Interviewer: The binder covers a largely hydrophobic helix near the target's N-terminus, plus the edge of another helix. The target is a phospholipid/glycerol acyltransferase domain-containing protein from Bacteroidales.

The target sequence: MLMEVIKPPKIDLFYFLFKVYANLLLNLHFREIRIEGDFTPDNRSVLLIPNHFSWWDGFFAWKLNTMLLRKEFYLMMLESELKKHRFLKKLGAYAIVPTSKGMLESLRFASEVLTQPNNVLVYYPQGRLHSQHHMGLEFQKGIERIAQQSDNFRLLMCANLIDYYNYKKPSLTIYLQEYDRLTDFSLTQFQLTYNLFLKQSIYKQDKLYKQ

The starting minibinder, with three helices and 67 residues: SAEERAQAAFERADAAGKRVRDDDGLSDAEKYRRIEQIFLDFMREAYRIFGGSADKLWAFVEDVLLR

Predicted structure:
């Protein structure tokens, strides 16, 4: 069996500084970061759909990429948020402009990224922050357009859950499940599957506490 | 000021890192090693500029990264 060679992301000084800072910041604030669920990366690009509940969300997605996916990092975010955090452009973030034309252009770019190999695109289809315990997430229609205009990518559901258990510093557990029904993609079906996945992840989290 | 000297040091190191990143004659492993060395040299220089204060150094780095 031939061994796959995965190229690291391109690094300049800014990214190296960010990598060291982000790892130090995460280590300062989290006792442990672990991944639950089976996902074996290959050369196909990944559409990563994490829950969106905290200031940390971009750091969590970035950390998952460094730990497991090891792909070129792209983050889709609102223009208003990107203007507040302009450094994110250097890390692969790009703006969603809240007009009909701007939205379509952003979604076309997302489709182009996903069609190329070795990229990860982080997308938050829920559109706003919710508690990590919130059930019944409703997704915006943009993900249907991405799925219709892109091929040869993998869709990865991601639940980032924080818990203190019996410790002063919290733990982060990153739950992963791949969504395989990209042919004839249905937003309604994906949303139901995602919410079940989130419920199951919360249940697994509760069981970990009791151990 | 110390902040101005550190900013100048960062700009020189950043330019050097970009030249390495964009050098098609270097392997990815060689680029990584050279950029790592540029990072270490910058951090040592900035540490000295801030009088050996790790707190001031990391405050500066955070400011550069999150602005």
């Amino acid at each position: 069996m031939l061994m796959e060679v995965i190229k690291p992301p391109k690094i300049d000084l800014f990214y190296f500084l960010f990598k060291v800072y982000a790892n130090l910041l995460l280590n300062l604030h989290f006792r442990e970061i672990r991944i639950e669920g089976d996902f074996t990366p290959d050369n196909r690009s990944v559409l990563l759909i994490p829950n969106h509940f905290s200031w940390w969300d971009g750091f969590f997605a970035w950390k998952l990429n460094t730990m497991l996916l090891r792909k070129e990092f792209y983050l889709m975010m609102l223009e208003s948020e990107l203007k507040k955090h302009r450094f994110l452009k250097k890390l692969g973030a790009y703006a969603i402009v809240p007009t009909s034309k701007g939205m379509l252009e952003s979604l076309r770019f997302a489709s182009e990224v996903l069609t190329q190999p070795n990229n990860v695109l982080v997308y938050y289809p829920q559109g706003r922050l919710h508690s990590q315990h919130h059930m019944g997430l409703e997704f915006q229609k943009g993900i249907e357009r991405i799925a219709q205009q892109s091929d040869n990518f993998r869709l990865l559901m991601c639940a980032n859950l924080i818990d203190y258990y019996n410790y002063k510093k919290p733990s982060l557990t990153i739950y992963l499940q791949e969504y395989d029904r990209l042919t004839d993609f249905s937003l309604t079906q994906f949303q139901l599957t995602y919410n079940l996945f989130l419920k199951q992840s919360i249940y697994k989290q509760d069981k970990l506490y009791k151990q | 000021s110390a902040e101005e000297r550190a900013q100048a040091a960062f700009e020189r190191a950043d330019a050097a890192g970009k030249r390495v990143r964009d050098d098609d004659g270097l392997s990815d492993a060689e680029k990584y090693r050279r950029i790592e060395q540029i990072f270490l040299d910058f951090m040592r220089e900035a540490y000295r500029i801030f009088g050996g204060s790790a707190d001031k150094l990391w405050a500066f780095v955070e400011d550069v990264l999150l602005r």

How should we read the comparisons?

Designer: All structures and outcomes are computed, and none has been confirmed by experiment. Each mutation is in the binder, and each mutant is compared with the parent, the best design so far.

Interviewer: E36, in the second helix, rests against target F16. Does E36S push predicted affinity up or down?

Designer: Down. Serine only grazes F16, and the hydrogen bond from binder Y32 to target K19 disappears. Giving up glutamate's length, charge and helical preference together may be the cost.

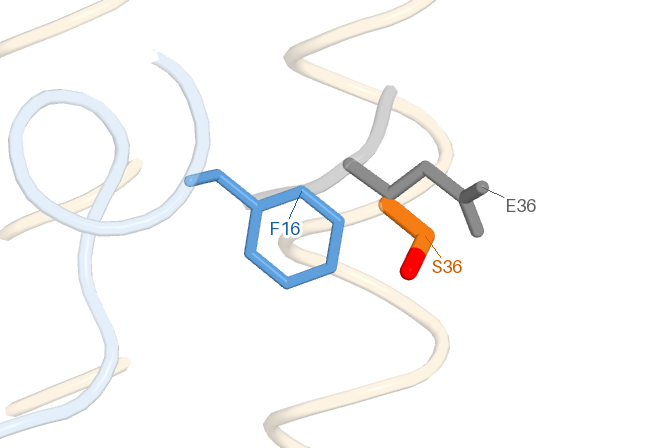
E36S beside target F16, with the old side chain in gray, the new one in orange and target residues in blue. Here and below, any dashes link polar atoms that lie close in one sampled model; the text counts only contacts that most of the models share.

Interviewer: E36D shortens that same neighbor of target F16 but keeps its charge. Is it predicted to be the better binder?

Designer: No, it is predicted to be worse. Aspartate still meets F16, so the contacts don't explain it. Charge alone seems insufficient, perhaps because aspartate has less reach and suits a helix less well.

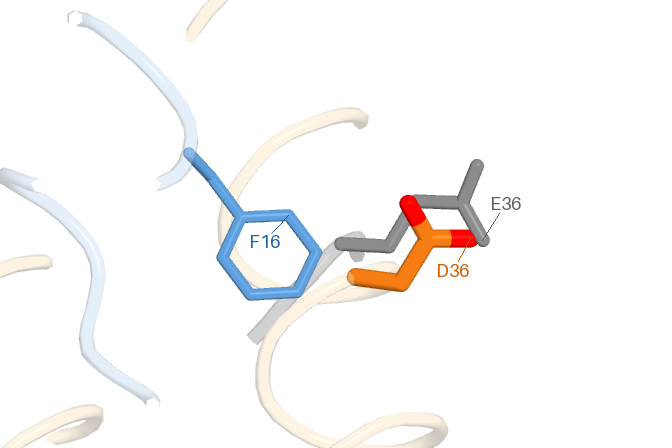
E36D with target F16.

Interviewer: In the third helix, E62 lies against target Y21 and hydrogen-bonds to it. In which direction does E62D push predicted binding?

Designer: Downward. The mutant has no reliable placement on the target, so I can't describe its contacts. Possibly a side chain one carbon shorter struggles to make that hydrogen bond.

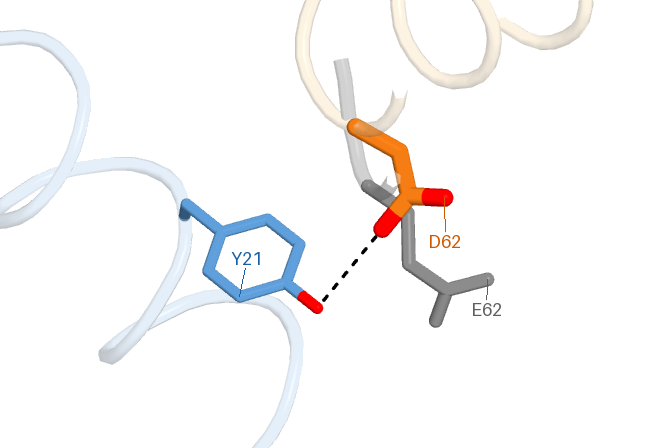
E62D with target Y21.

Interviewer: Suppose E36P replaces the glutamate next to target F16. Would we expect a poorer binder?

Designer: Yes, a much poorer one, and its modelled position is uncertain. Proline lacks the backbone NH that a helix uses for hydrogen bonding, so it may distort the second helix as well as removing the charge.

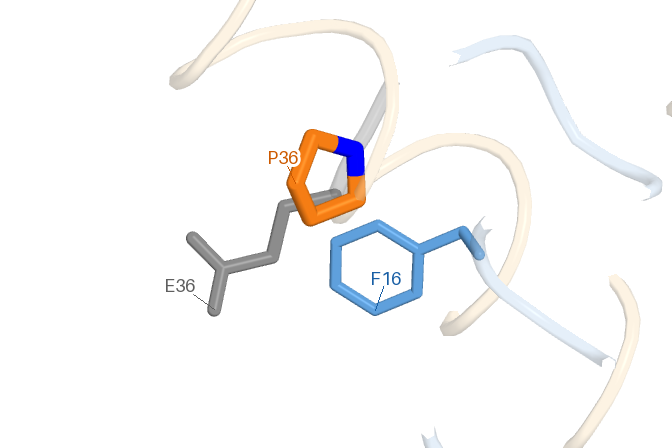
E36P laid onto the parent's pose, with target F16.

Interviewer: I35, in the second helix, touches target I11, D12 and F16. Imagine a mutant differing only by I35L. How would its predicted affinity compare?

Designer: It is lower than the parent's. Leucine touches the same residues, and binder R21 even gains target K10, so the contacts offer no explanation. Leucine branches farther from the backbone, and I suspect this spot prefers isoleucine's shape.

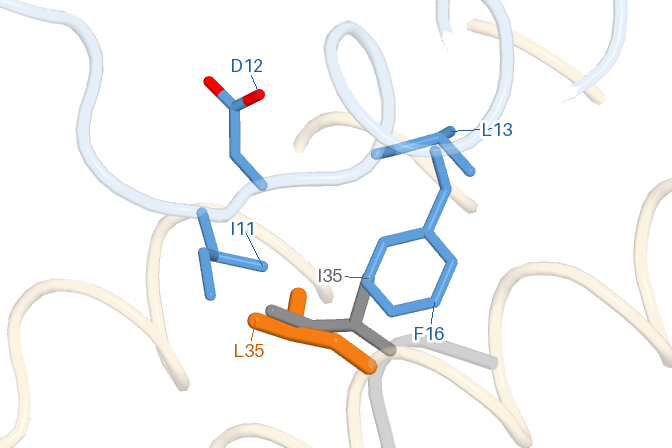
I35L among target I11, D12, L13 and F16.

Interviewer: V64, in the third helix, just brushes target F14. With V64L, how would the binder be expected to fare?

Designer: Likely worse. Leucine only skims target F14 and L17. Binder D28 and I38 gain target I11 and L13, respectively, while binder I35 loses target D12 and binder W58 loses target V20. The extra bulk may shift the fit without burying much itself.

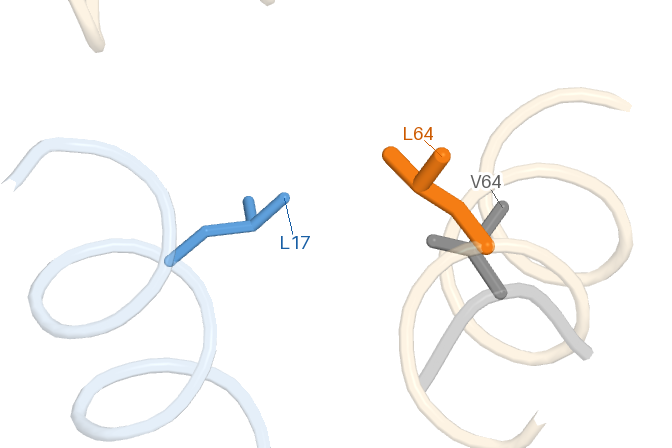
V64L near target L17.

Interviewer: W58, also in the third helix, sits against target V20, Y21 and L24. Does W58F move predicted affinity up or down?

Designer: Up, and this mutant becomes the parent. Phenylalanine keeps Y21 and L24 but lets go of V20, while binder R21 picks up target K10. A smaller, wholly nonpolar ring may settle more easily against this hydrophobic stretch.

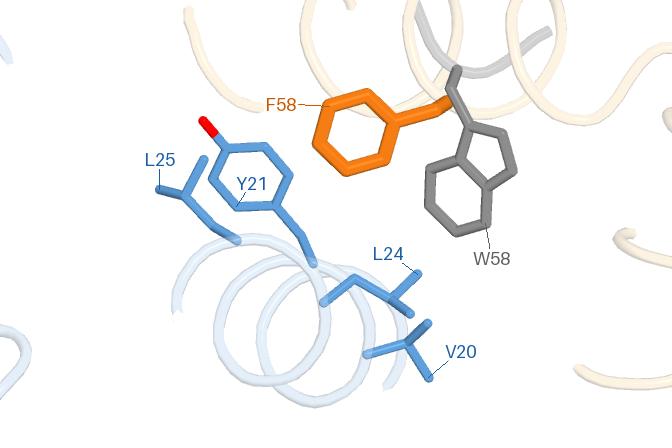
W58F with target V20, Y21, L24 and L25.

Interviewer: Y47, in the second helix, has no consistent contact with the target. Is Y47H predicted to bind better?

Designer: No, about the same, so the parent keeps its tyrosine. Histidine makes no lasting contact either, which probably explains why the exchange matters little.

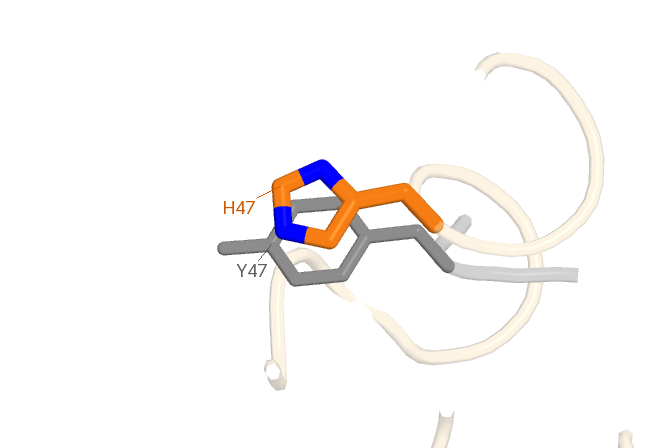
Y47H, with no target residue close enough to draw.

Interviewer: F10, in the first helix, lies against target L13, F14 and L17. Which way does F10I push predicted binding?

Designer: Sharply downward. Isoleucine makes only glancing contact with L13 and L17. Binder K31 gains target I11, and binder R21 loses target K10. The broad ring probably fills space, against the target or between the binder's helices, that isoleucine cannot.

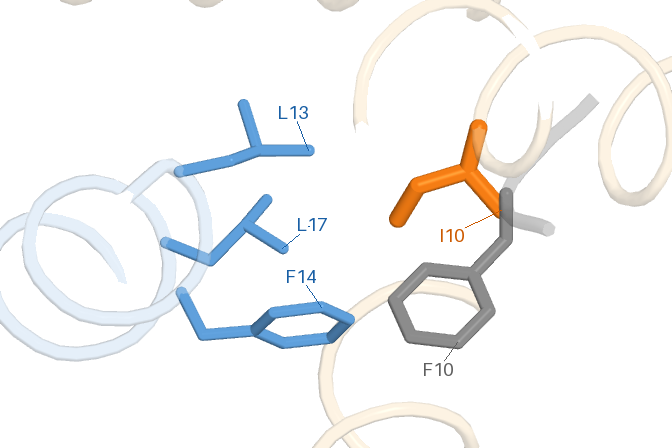
F10I with target L13, F14 and L17.

Interviewer: In this parent, I35 touches target D12 and F16. Suppose I35F were present. Would the predicted binding be poorer?

Designer: Yes, far poorer, with no trustworthy arrangement of the complex. The ring may be too bulky. Together with the leucine result, that suggests a site particular about shape, where being hydrophobic isn't enough.

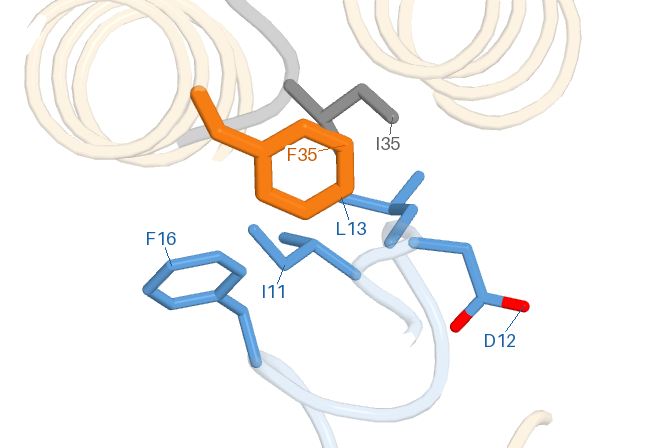
I35F among target I11, D12, L13 and F16.

Interviewer: Imagine changing only E62, the hydrogen-bond partner of target Y21, with E62I. How would the modelled affinity compare?

Designer: It is lower. Isoleucine still touches Y21, but its side chain cannot hydrogen-bond, and binder F58 trades target Y21 for V20. Taking this with aspartate, I infer that the position needs both a polar tip and enough length to deliver it.

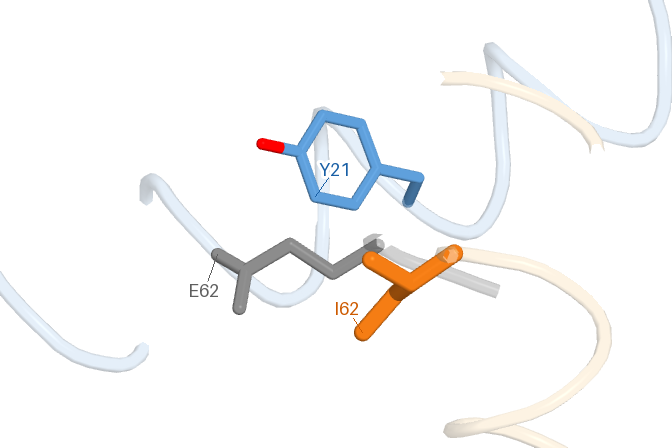
E62I with target Y21.

Interviewer: Were E36T to replace the glutamate resting on target F16, how would the binder fare in the predictions?

Designer: Much worse, and the way it sits on the target is unresolved. Threonine is short, uncharged and branched next to the backbone, so it may be a poor substitute both for the helix and for the interface.

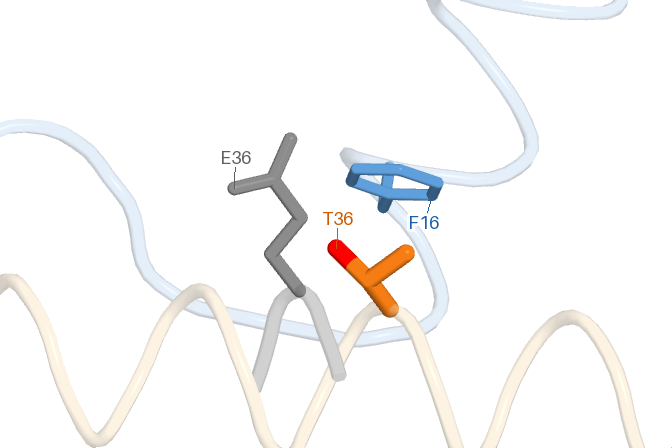
E36T with target F16.

Interviewer: L66, near the binder's C-terminus, touches target F87. Does L66D send predicted affinity up or down?

Designer: Up, so the parent now carries W58F/L66D. D66 hydrogen-bonds through its backbone to target R86, and also bonds to the backbone of target F87. Near the start of a helix, backbone NH groups are often free to meet a carboxylate, which may explain the gain.

The fit shifts elsewhere too. Binder K18 gains target L13, binder R21 and K31 gain target I11, and binder F10 loses target L13, F14 and L17. So the new bonds may not be the whole reason.

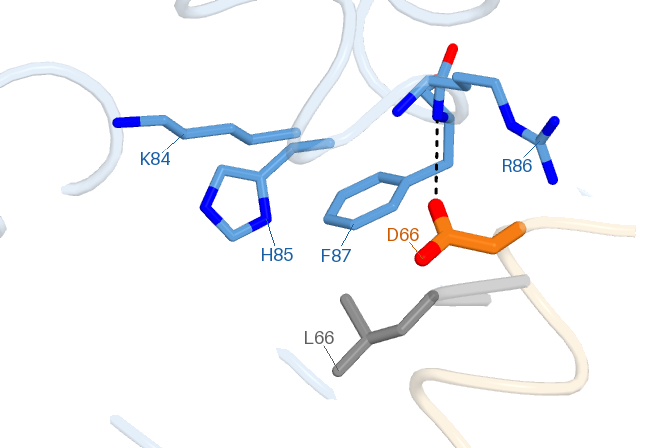
L66D with target K84, H85, R86 and F87.

Interviewer: V61, in the third helix, nestles against target L17 and Y21. Is V61I predicted to be the better binder?

Designer: No, it is predicted to be worse. Isoleucine keeps L17 but loses Y21 despite being larger. Its extra carbon may disturb a close fit.

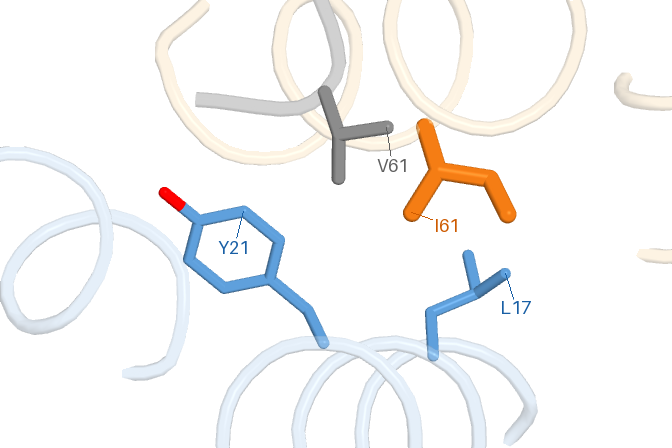
V61I with target L17 and Y21.

Interviewer: V61A puts a smaller side chain against target L17 and Y21. In which direction does predicted binding go?

Designer: Steeply downward. Alanine touches L17 alone and probably leaves a gap. Binder F10 regains target L13 and F14, and binder Y32 bonds to target K19 again, but binder K18 and I35 lose target L13, and binder R21 loses target I11.

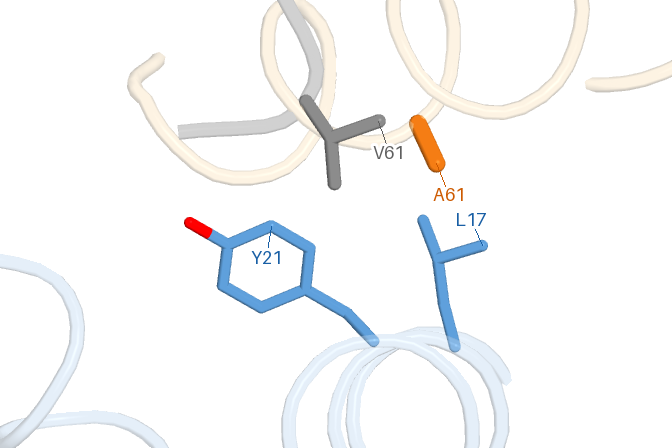
V61A with target L17 and Y21.

Interviewer: Suppose V61F replaces that valine beside target L17 and Y21. Would we expect a poorer binder?

Designer: Yes, much poorer, although the ring reaches target L17, V20 and Y21. Binder F10 and A13 gain contacts around target L13, while binder K18 loses that residue and binder R21 and K31 lose target I11. The ring may force the binder to sit differently. With both larger and smaller residues falling short, valine seems to be the size that fits.

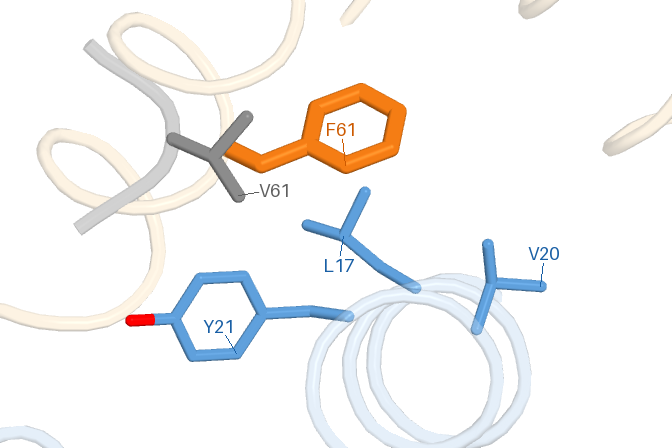
V61F with target L17, V20 and Y21.

Interviewer: R21, in the first helix, starts out salt-bridged to target D12, but in this parent it leans on target I11. With R21I alone, how would predicted affinity compare?

Designer: It is roughly unchanged, so arginine stays. Isoleucine touches target I11 and L13, while binder K18 loses L13. Arginine's carbon chain may be doing a nonpolar job that isoleucine can also do.

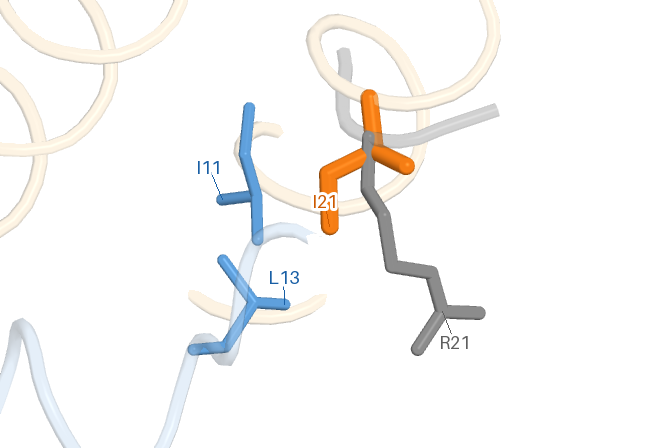
R21I with target I11 and L13.

Interviewer: E36 now only brushes target F16, K19 and V20. Were the binder to carry E36Q, how would it be expected to fare?

Designer: Far worse. Glutamine lies against F16. Binder F10 regains target L13 and L17, and binder I35 shifts from target L13 to D12, while binder K18 loses target L13 and binder L40 loses target V20.

Glutamine keeps the length without the charge, and aspartate keeps the charge without the length. I infer that both matter, perhaps through attraction to target K19, though no salt bridge is evident.

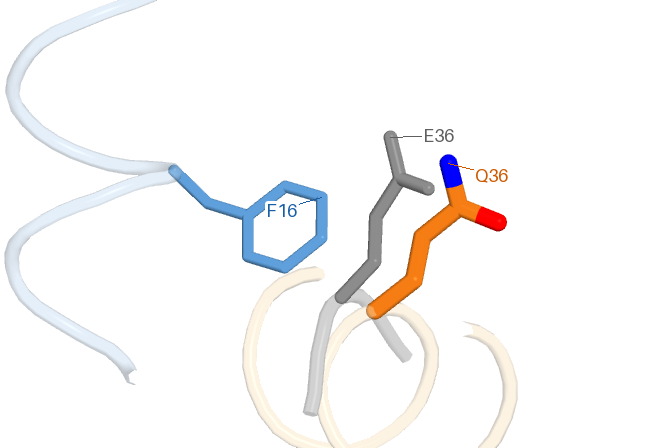
E36Q with target F16, the old binder laid onto the new pose.

Interviewer: Which design comes out best overall?

Designer: W58F/L66D, which is predicted to bind far better than the start and has a confidently modelled interface.

Its sequence: SAEERAQAAFERADAAGKRVRDDDGLSDAEKYRRIEQIFLDFMREAYRIFGGSADKLFAFVEDVLDR

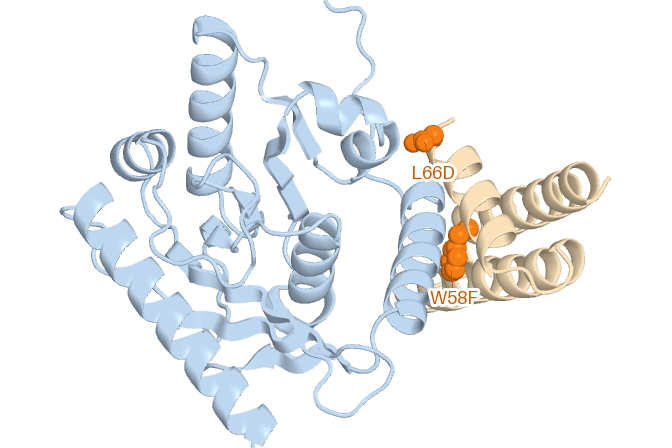
The final complex, with the target in pale blue, the binder in pale orange and the side chains at W58F and L66D as orange spheres.

Interviewer: What does this target want from a binder?

Designer: The predictions favor a closely fitted nonpolar face along the target's N-terminal helix. Binder F39 covers target L13, F16, L17 and V20, and binder L65 covers target F14, L17, F18, Y21 and F87. Binder Y32, L40, F42 and M43 extend that face, though none of these positions is varied here.

Among those that are, the predictions favor isoleucine at 35, valine at 61 and phenylalanine at 58, where the final ring meets target Y21, L24, L25 and L28. They also favor phenylalanine at 10 and valine at 64, each against a single alternative in an earlier parent.

The preferred polar residues are acidic: glutamate at 36 near target F16 and K19, glutamate at 62 to hydrogen-bond with target Y21, and aspartate at 66 beside target R86 and F87. Binder positions 21 and 47 tolerate the replacements tried.

The changes to avoid, by these predictions, are resizing binder position 61, reshaping 35, putting proline at 36, and shortening or neutralizing either glutamate. Touching more of this target is no guarantee of better predicted binding.